# Designing a minibinder for a DUF4252 domain-containing protein

The target is a bacterial DUF4252 domain-containing protein.

Target sequence: MKKYLFGIMVFLVSTMLVQAAESADELAKKTAGDFLDAFKSNKIEAAMKIASTPFYIKNRDLIKDKAELEKHFTEEFKKNAGKVNNLTHSVKEIHSFENIKEKINEDKEKINEVLKDGDRVVLLEVKIGDKEMTVAIAVALRQGKASVVGVSKVSEK

Starting binder: SMTLDEFKAALRPYFSDEEYKEVVRKIQHILDASGDAVDDVAPDRFGMLQLVEDLDLPDADREKVQDLVEEFAASERAEREAKAAARQQ

This is the structural model for those sequences.
Amino acid sequence: MKKYLFGIMVFLVSTMLVQAAESADELAKKTAGDFLDAFKSNKIEAAMKIASTPFYIKNRDLIKDKAELEKHFTEEFKKNAGKVNNLTHSVKEIHSFENIKEKINEDKEKINEVLKDGDRVVLLEVKIGDKEMTVAIAVALRQGKASVVGVSKVSEK
Amino acid sequence: SMTLDEFKAALRPYFSDEEYKEVVRKIQHILDASGDAVDDVAPDRFGMLQLVEDLDLPDADREKVQDLVEEFAASERAEREAKAAARQQ
Repeated sequence: MKKYLFGIMVFLVSTMLVQAAESADELAKKTAGDFLDAFKSNKIEAAMKIASTPFYIKNRDLIKDKAELEKHFTEEFKKNAGKVNNLTHSVKEIHSFENIKEKINEDKEKINEVLKDGDRVVLLEVKIGDKEMTVAIAVALRQGKASVVGVSKVSEK
Repeated sequence: SMTLDEFKAALRPYFSDEEYKEVVRKIQHILDASGDAVDDVAPDRFGMLQLVEDLDLPDADREKVQDLVEEFAASERAEREAKAAARQQ
């Protein structure tokens, strides 16, 4: 009886460690998708619950104040309201930050302020009508919690 | 399949002499940080696509340059996969 309980406990711990690693990747992908869904639906409150400061936007100073970030999202979501209702997205790639940080050509110092090794950059194919683009969403992982800390367009067709 | 030299040559028509030198330098910098593993191709592709998005190209030219990046990345992946397969024999 004790051998079976010990064997079950070792198996459960091993399964939990594998699921935790897979869960980190899956949490990052879900978080990135939820952020785009908030943008699609003009849901500022949802976006603010997902996002964290400092927040990176390409070729801009980091947004370090939460009220400033909310103002930025409000302006961007309003500008696109009604224009992105048919937005679809799918995850194409996920990268750990340590694997891509030397590939970043611009804003390296700013990006290093919002991401640490172990964080994720999620690449999503985003379609809005006939437009297709690849968007990178930076996801910070802190003690099993995920937040969006940056967004940039990688390519557009 | 496309070698690095062929990729660089294919990029030439889209840039002035000065622009070409700078684009090639930035691409080489991205690739110099690469290892030889299959998994290193996706980060290289990511860096090159970001570079192209930052360029001030007409939309039609940008699309063609993006296609060249994808073709080169696919060739690199195939080459690294072939090397990995050969090592197991």

All structures and effects on binding described here are computational predictions, not measurements.

## Helix 2 and the middle of helix 3

The first candidate carries p.Ala33Leu in binder helix 2. The starting design, our initial reference, has no reliable placement on the target, so Ala33 has no assignable contacts. The swap is predicted to be affinity-neutral. The leucine variant is equally unsettled and is not kept.

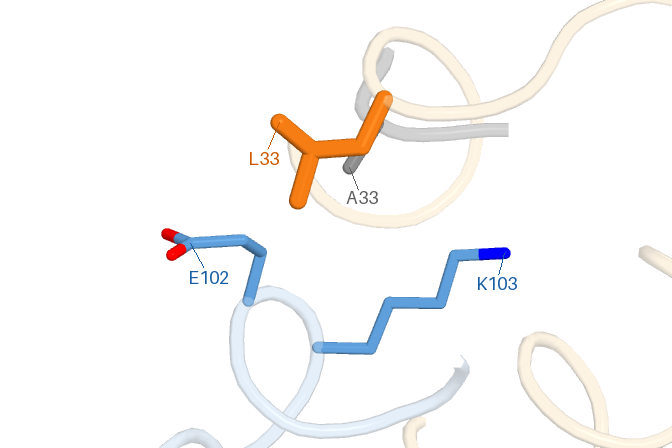
The p.Ala33Leu swap near target Glu102 and Lys103, with the old side chain gray, the new one orange and target residues blue. Throughout, dashed lines are the polar contacts of just the one model drawn; the discussion ignores those that don't recur across predictions.

Next, p.Gln50Leu replaces a helix 3 glutamine, likewise without defined partners. This variant shows greatly improved predicted binding and becomes the reference. The binder now settles into place, with Leu50 grazing target Lys58, Ile104, Ser152 and Val154. A nonpolar side chain probably suits this partly greasy surface better than an amide, which is costly to remove from water.

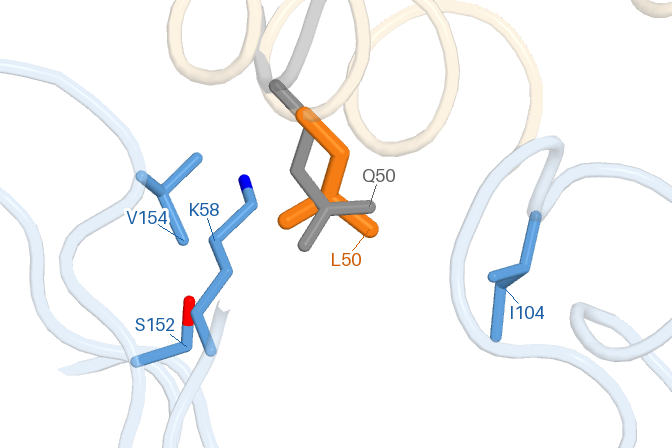
The p.Gln50Leu swap with target Lys58, Ile104, Ser152 and Val154.

In helix 2, p.His29Phe replaces a histidine that brushes target Glu102 and Asn105. The variant is thought to be far less able to bind. It has no dependable placement, perhaps because phenylalanine cannot hydrogen-bond with these polar neighbors.

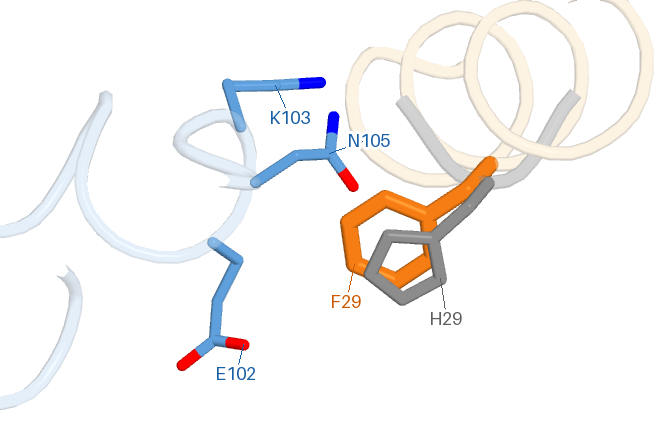
The p.His29Phe swap, overlaid on the reference pose, with target Glu102, Lys103 and Asn105.

Back in helix 3, p.Leu49Pro removes a leucine resting against target Val154. The prediction marks it as strongly affinity-lowering. No clear docking arrangement remains. Proline lacks the backbone NH that a helix needs, so it may distort helix 3 as well as give up the leucine's packing.

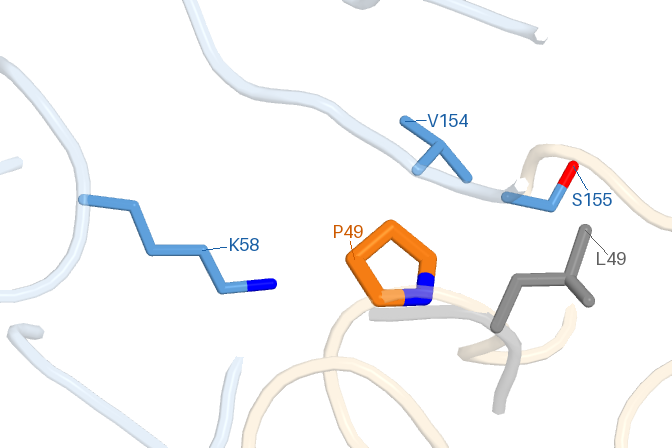
The p.Leu49Pro swap, overlaid on the reference pose, with target Lys58, Val154 and Ser155.

## Charged, aromatic and polar contacts

Binder Asp54 forms a salt bridge with target Lys58 while lying against the similarly charged target Glu106. Reversing its charge with p.Asp54Arg is expected to weaken the complex greatly. The binder's position becomes uncertain. Arginine could in principle pair with Glu106, but losing the bridge and facing Lys58 with a positive charge apparently matter more.

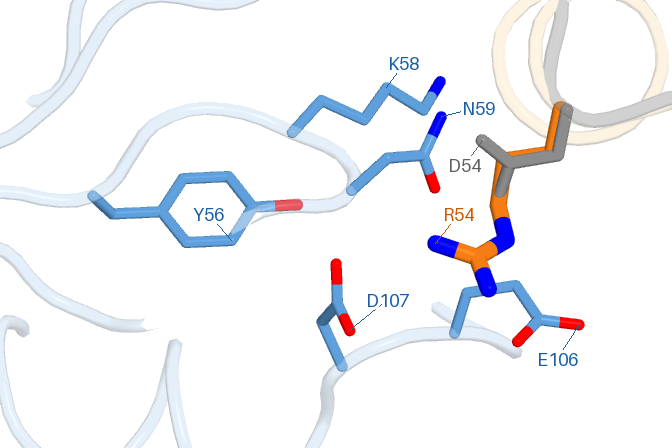
The p.Asp54Arg swap, overlaid on the reference pose, with target Lys58, Asn59 and Glu106.

The swap p.Phe46Tyr adds a hydroxyl to a helix 3 ring nestled among target His95, Ile100, Val121, Leu123, Ala136 and Val154. By the prediction, it leaves the binder holding on far less tightly. No trustworthy arrangement emerges, suggesting that this mostly hydrophobic pocket lacks room or a partner for the hydroxyl.

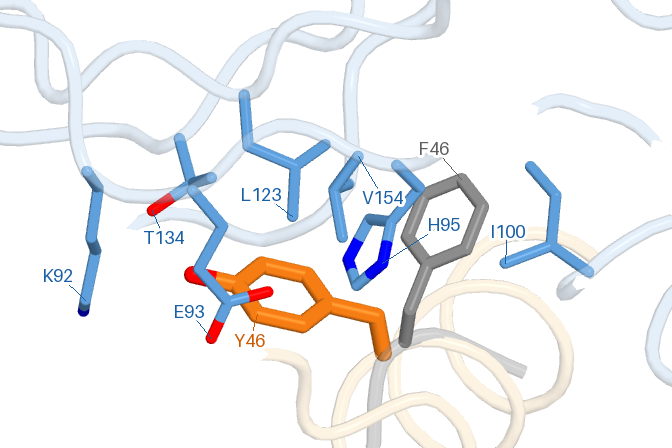
The p.Phe46Tyr swap, overlaid on the reference pose, with target His95, Ile100, Leu123 and Val154.

In helix 4, Gln66 leans on target Ser155. For the modelled complex, p.Gln66Asp is a sharply affinity-reducing change. The binder no longer docks convincingly. Aspartate is shorter and brings negative charge toward target Glu156, but the one lost contact does not explain so large an effect.

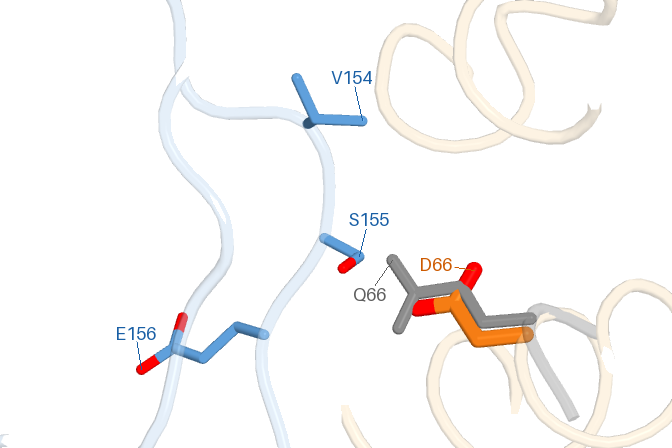
The p.Gln66Asp swap, overlaid on the reference pose, with target Val154, Ser155 and Glu156.

## The surface around target Lys58

With p.Leu50Asn, an amide replaces the binder leucine that skims target Lys58, Ile104, Ser152 and Val154. This candidate shows much reduced predicted binding. As with the original glutamine, its placement is unresolved. Asparagine is close to leucine in size, so polarity is the likely problem.

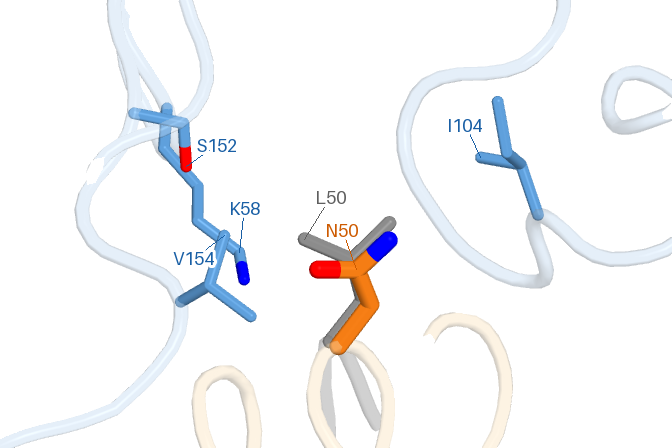
The p.Leu50Asn swap, overlaid on the reference pose, with target Lys58, Ile104, Ser152 and Val154.

The swap p.Leu50Phe offers those same target residues a larger hydrophobic group. The binder is thought to be much less able to bind as a result. It finds no well-defined position. Being nonpolar seems insufficient here, and a rigid ring may not fit where branched leucine does.

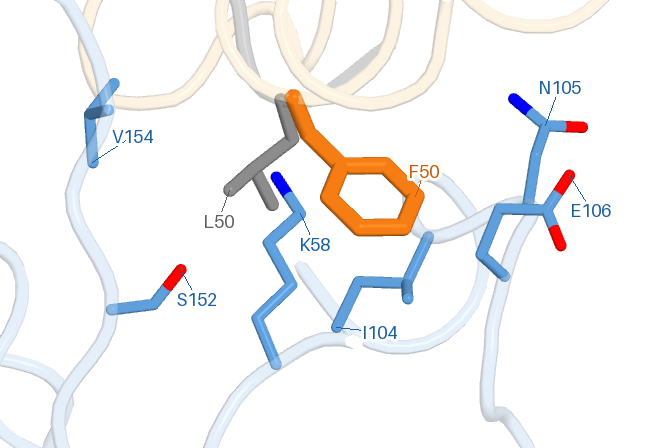
The p.Leu50Phe swap, overlaid on the reference pose, with target Lys58, Ile104, Ser152 and Val154.

One helical turn along, p.Asp54Tyr replaces the aspartate that pairs with target Lys58 and abuts Glu106. It is classed as strongly affinity-lowering in the prediction. Placement is again unreliable. Neutral tyrosine and positive arginine both give up the salt bridge, which points to a need for the negative charge, although their bulk could also contribute.

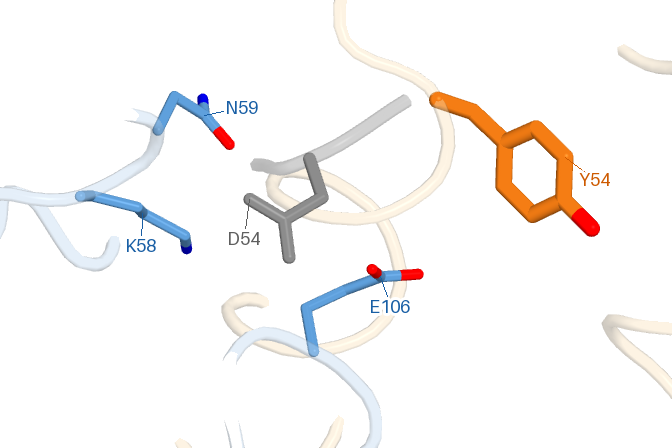
The p.Asp54Tyr swap, overlaid on the reference pose, with target Lys58, Asn59 and Glu106.

## Helix 3 against the target's strands

Binder Ala42 makes only glancing contact with target Glu93 and His95. Enlarging it with p.Ala42Ile is expected to weaken the complex. Ile42 packs against Glu93, while binder Phe46 loses target Val121. Target Lys103 trades a hydrogen bond with binder Ser34 for one with the Ala33 backbone. The added bulk may nudge Phe46 out of its best fit.

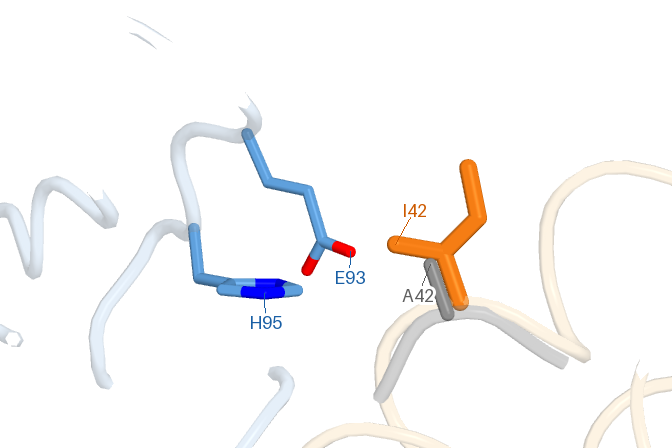
The p.Ala42Ile swap with target Glu93 and His95.

The swap p.Leu50Ser shrinks the side chain lying lightly on target Lys58, Ile104, Ser152 and Val154. It probably leaves the binder attached far less tightly. Ser50 just reaches Val154, while binder Phe46 loses target Ala136 and binder Gln66 loses target Ser155. A small polar residue seems unable to support the surrounding packing.

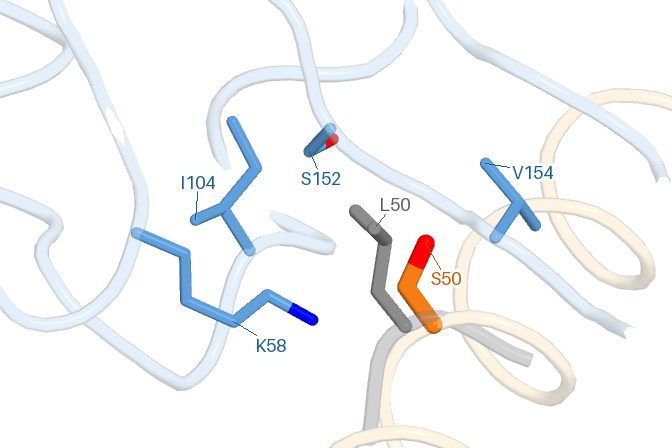
The p.Leu50Ser swap with target Lys58, Ile104, Ser152 and Val154.

With p.Phe46Gly, the binder gives up the ring that occupies the target's pocket around Val121, Leu123 and Ala136. This is computed to be a severely affinity-reducing change. No credible docking remains, probably because glycine leaves the pocket empty and makes the helix more flexible.

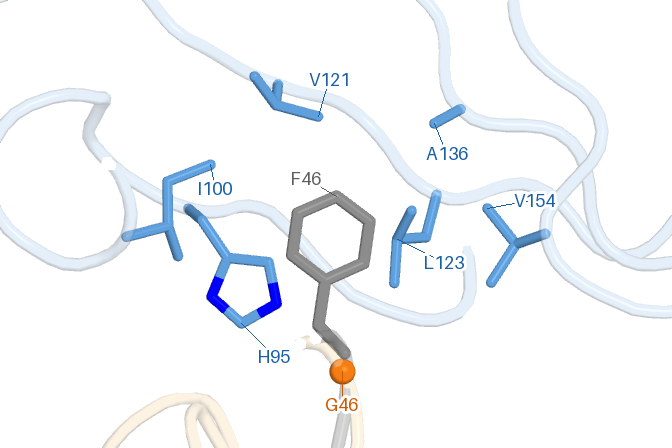
The p.Phe46Gly swap, overlaid on the reference pose, with target His95, Ile100, Val121, Leu123, Ala136 and Val154.

In the same pocket, p.Phe46Ile exchanges the ring for a branched aliphatic group. The variant shows reduced predicted binding, though the drop is smaller than with tyrosine or glycine. Ile46 keeps only target His95 and Leu123. Binder Ala33 and Leu50 gain packing on target Lys103 and Val154, respectively, but this apparently cannot make up for a partly filled pocket. The reference still carries only p.Gln50Leu.

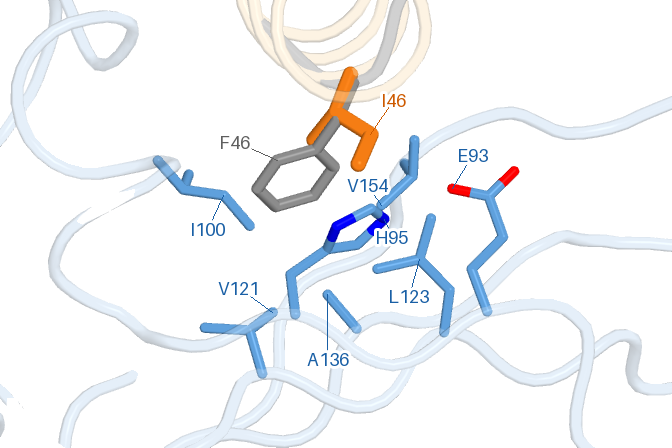
The p.Phe46Ile swap with target His95, Ile100, Val121, Leu123, Ala136 and Val154.

## Around target Lys103

Near the start of helix 3, p.Pro43Ser replaces a proline that sits against target His95 and Lys103. The variant is thought to be better able to bind, and becomes the reference. Ser43 hydrogen-bonds to Lys103 while still packing against it, and binder Ala33 now packs there too. The binder's Ile30 backbone and Ser34 lose their hydrogen bonds to that lysine, and binder Gln66 leaves target Ser155. Serine may simply give the lysine a better-placed partner.

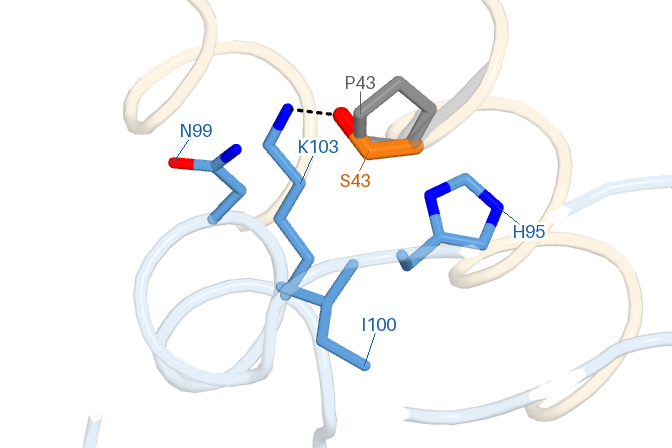
The p.Pro43Ser swap with target His95, Asn99, Ile100 and Lys103.

A turn farther on, p.Gly47Phe adds a ring where glycine scarcely meets target Lys103. It is predicted to be affinity-enhancing and is carried forward. Phe47 packs against target Ile100, Lys103 and Ile104, probably covering nonpolar surface that glycine left bare. Binder His29 gains a hydrogen bond to the target's Ile104 backbone and packs on Asn105. Binder Phe46 relinquishes target His95 and Ile100, and binder Arg45 no longer sits close to the like-charged target Lys92.

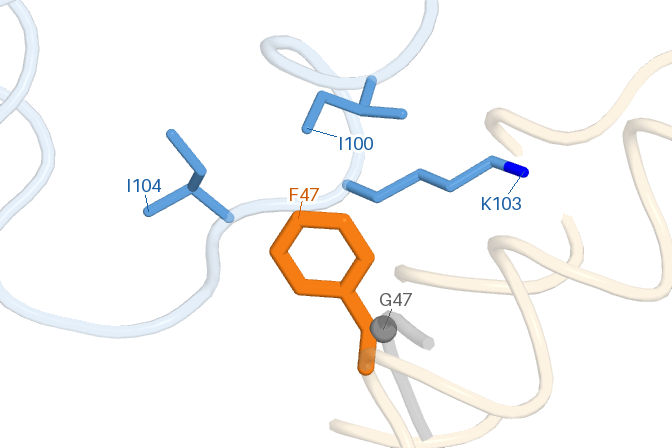
The p.Gly47Phe swap with target Ile100, Lys103 and Ile104.

## What the target asks of a binder

The best design is p.Pro43Ser + p.Gly47Phe + p.Gln50Leu, with a confidently modelled interface and far better predicted binding than the start.

Final binder: SMTLDEFKAALRPYFSDEEYKEVVRKIQHILDASGDAVDDVASDRFFMLLLVEDLDLPDADREKVQDLVEEFAASERAEREAKAAARQQ

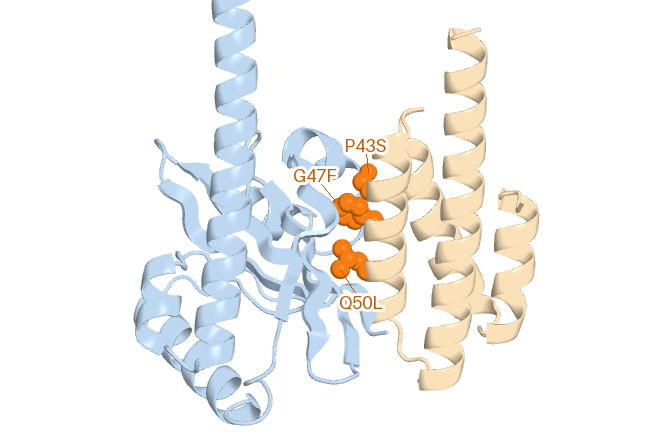
The final complex, with the target pale blue, the binder pale orange and side chains that differ from the start as orange spheres.

The predictions favor a hydrophobic face on binder helix 3. Phe46 fills the pocket of target Val121, Leu123, Ala136 and Val154, Phe47 covers target Ile100 and Ile104, and Leu49 and Leu50 rest on target Val154. Shape appears to matter as much as greasiness, since phenylalanine is preferred at binder position 46 but leucine at 50.

Around this face, they favor polar partners: Ser43 for target Lys103, His29 for the backbone of target Glu102 and Ile104, and Asp54 beside target Lys58, although that pair ends up packing without a salt bridge. The final model also has salt bridges from binder Lys26, Asp44, Arg45 and Glu53 to target Glu106, Lys103, Glu93 and Lys153, respectively, none tested by a swap.

In the binder, the predictions argue against polar or aromatic residues at 50, shrinking Phe46 or adding a hydroxyl to it, proline at 49, extra bulk at 42, phenylalanine at 29, aspartate at 66, and large, non-acidic replacements for Asp54.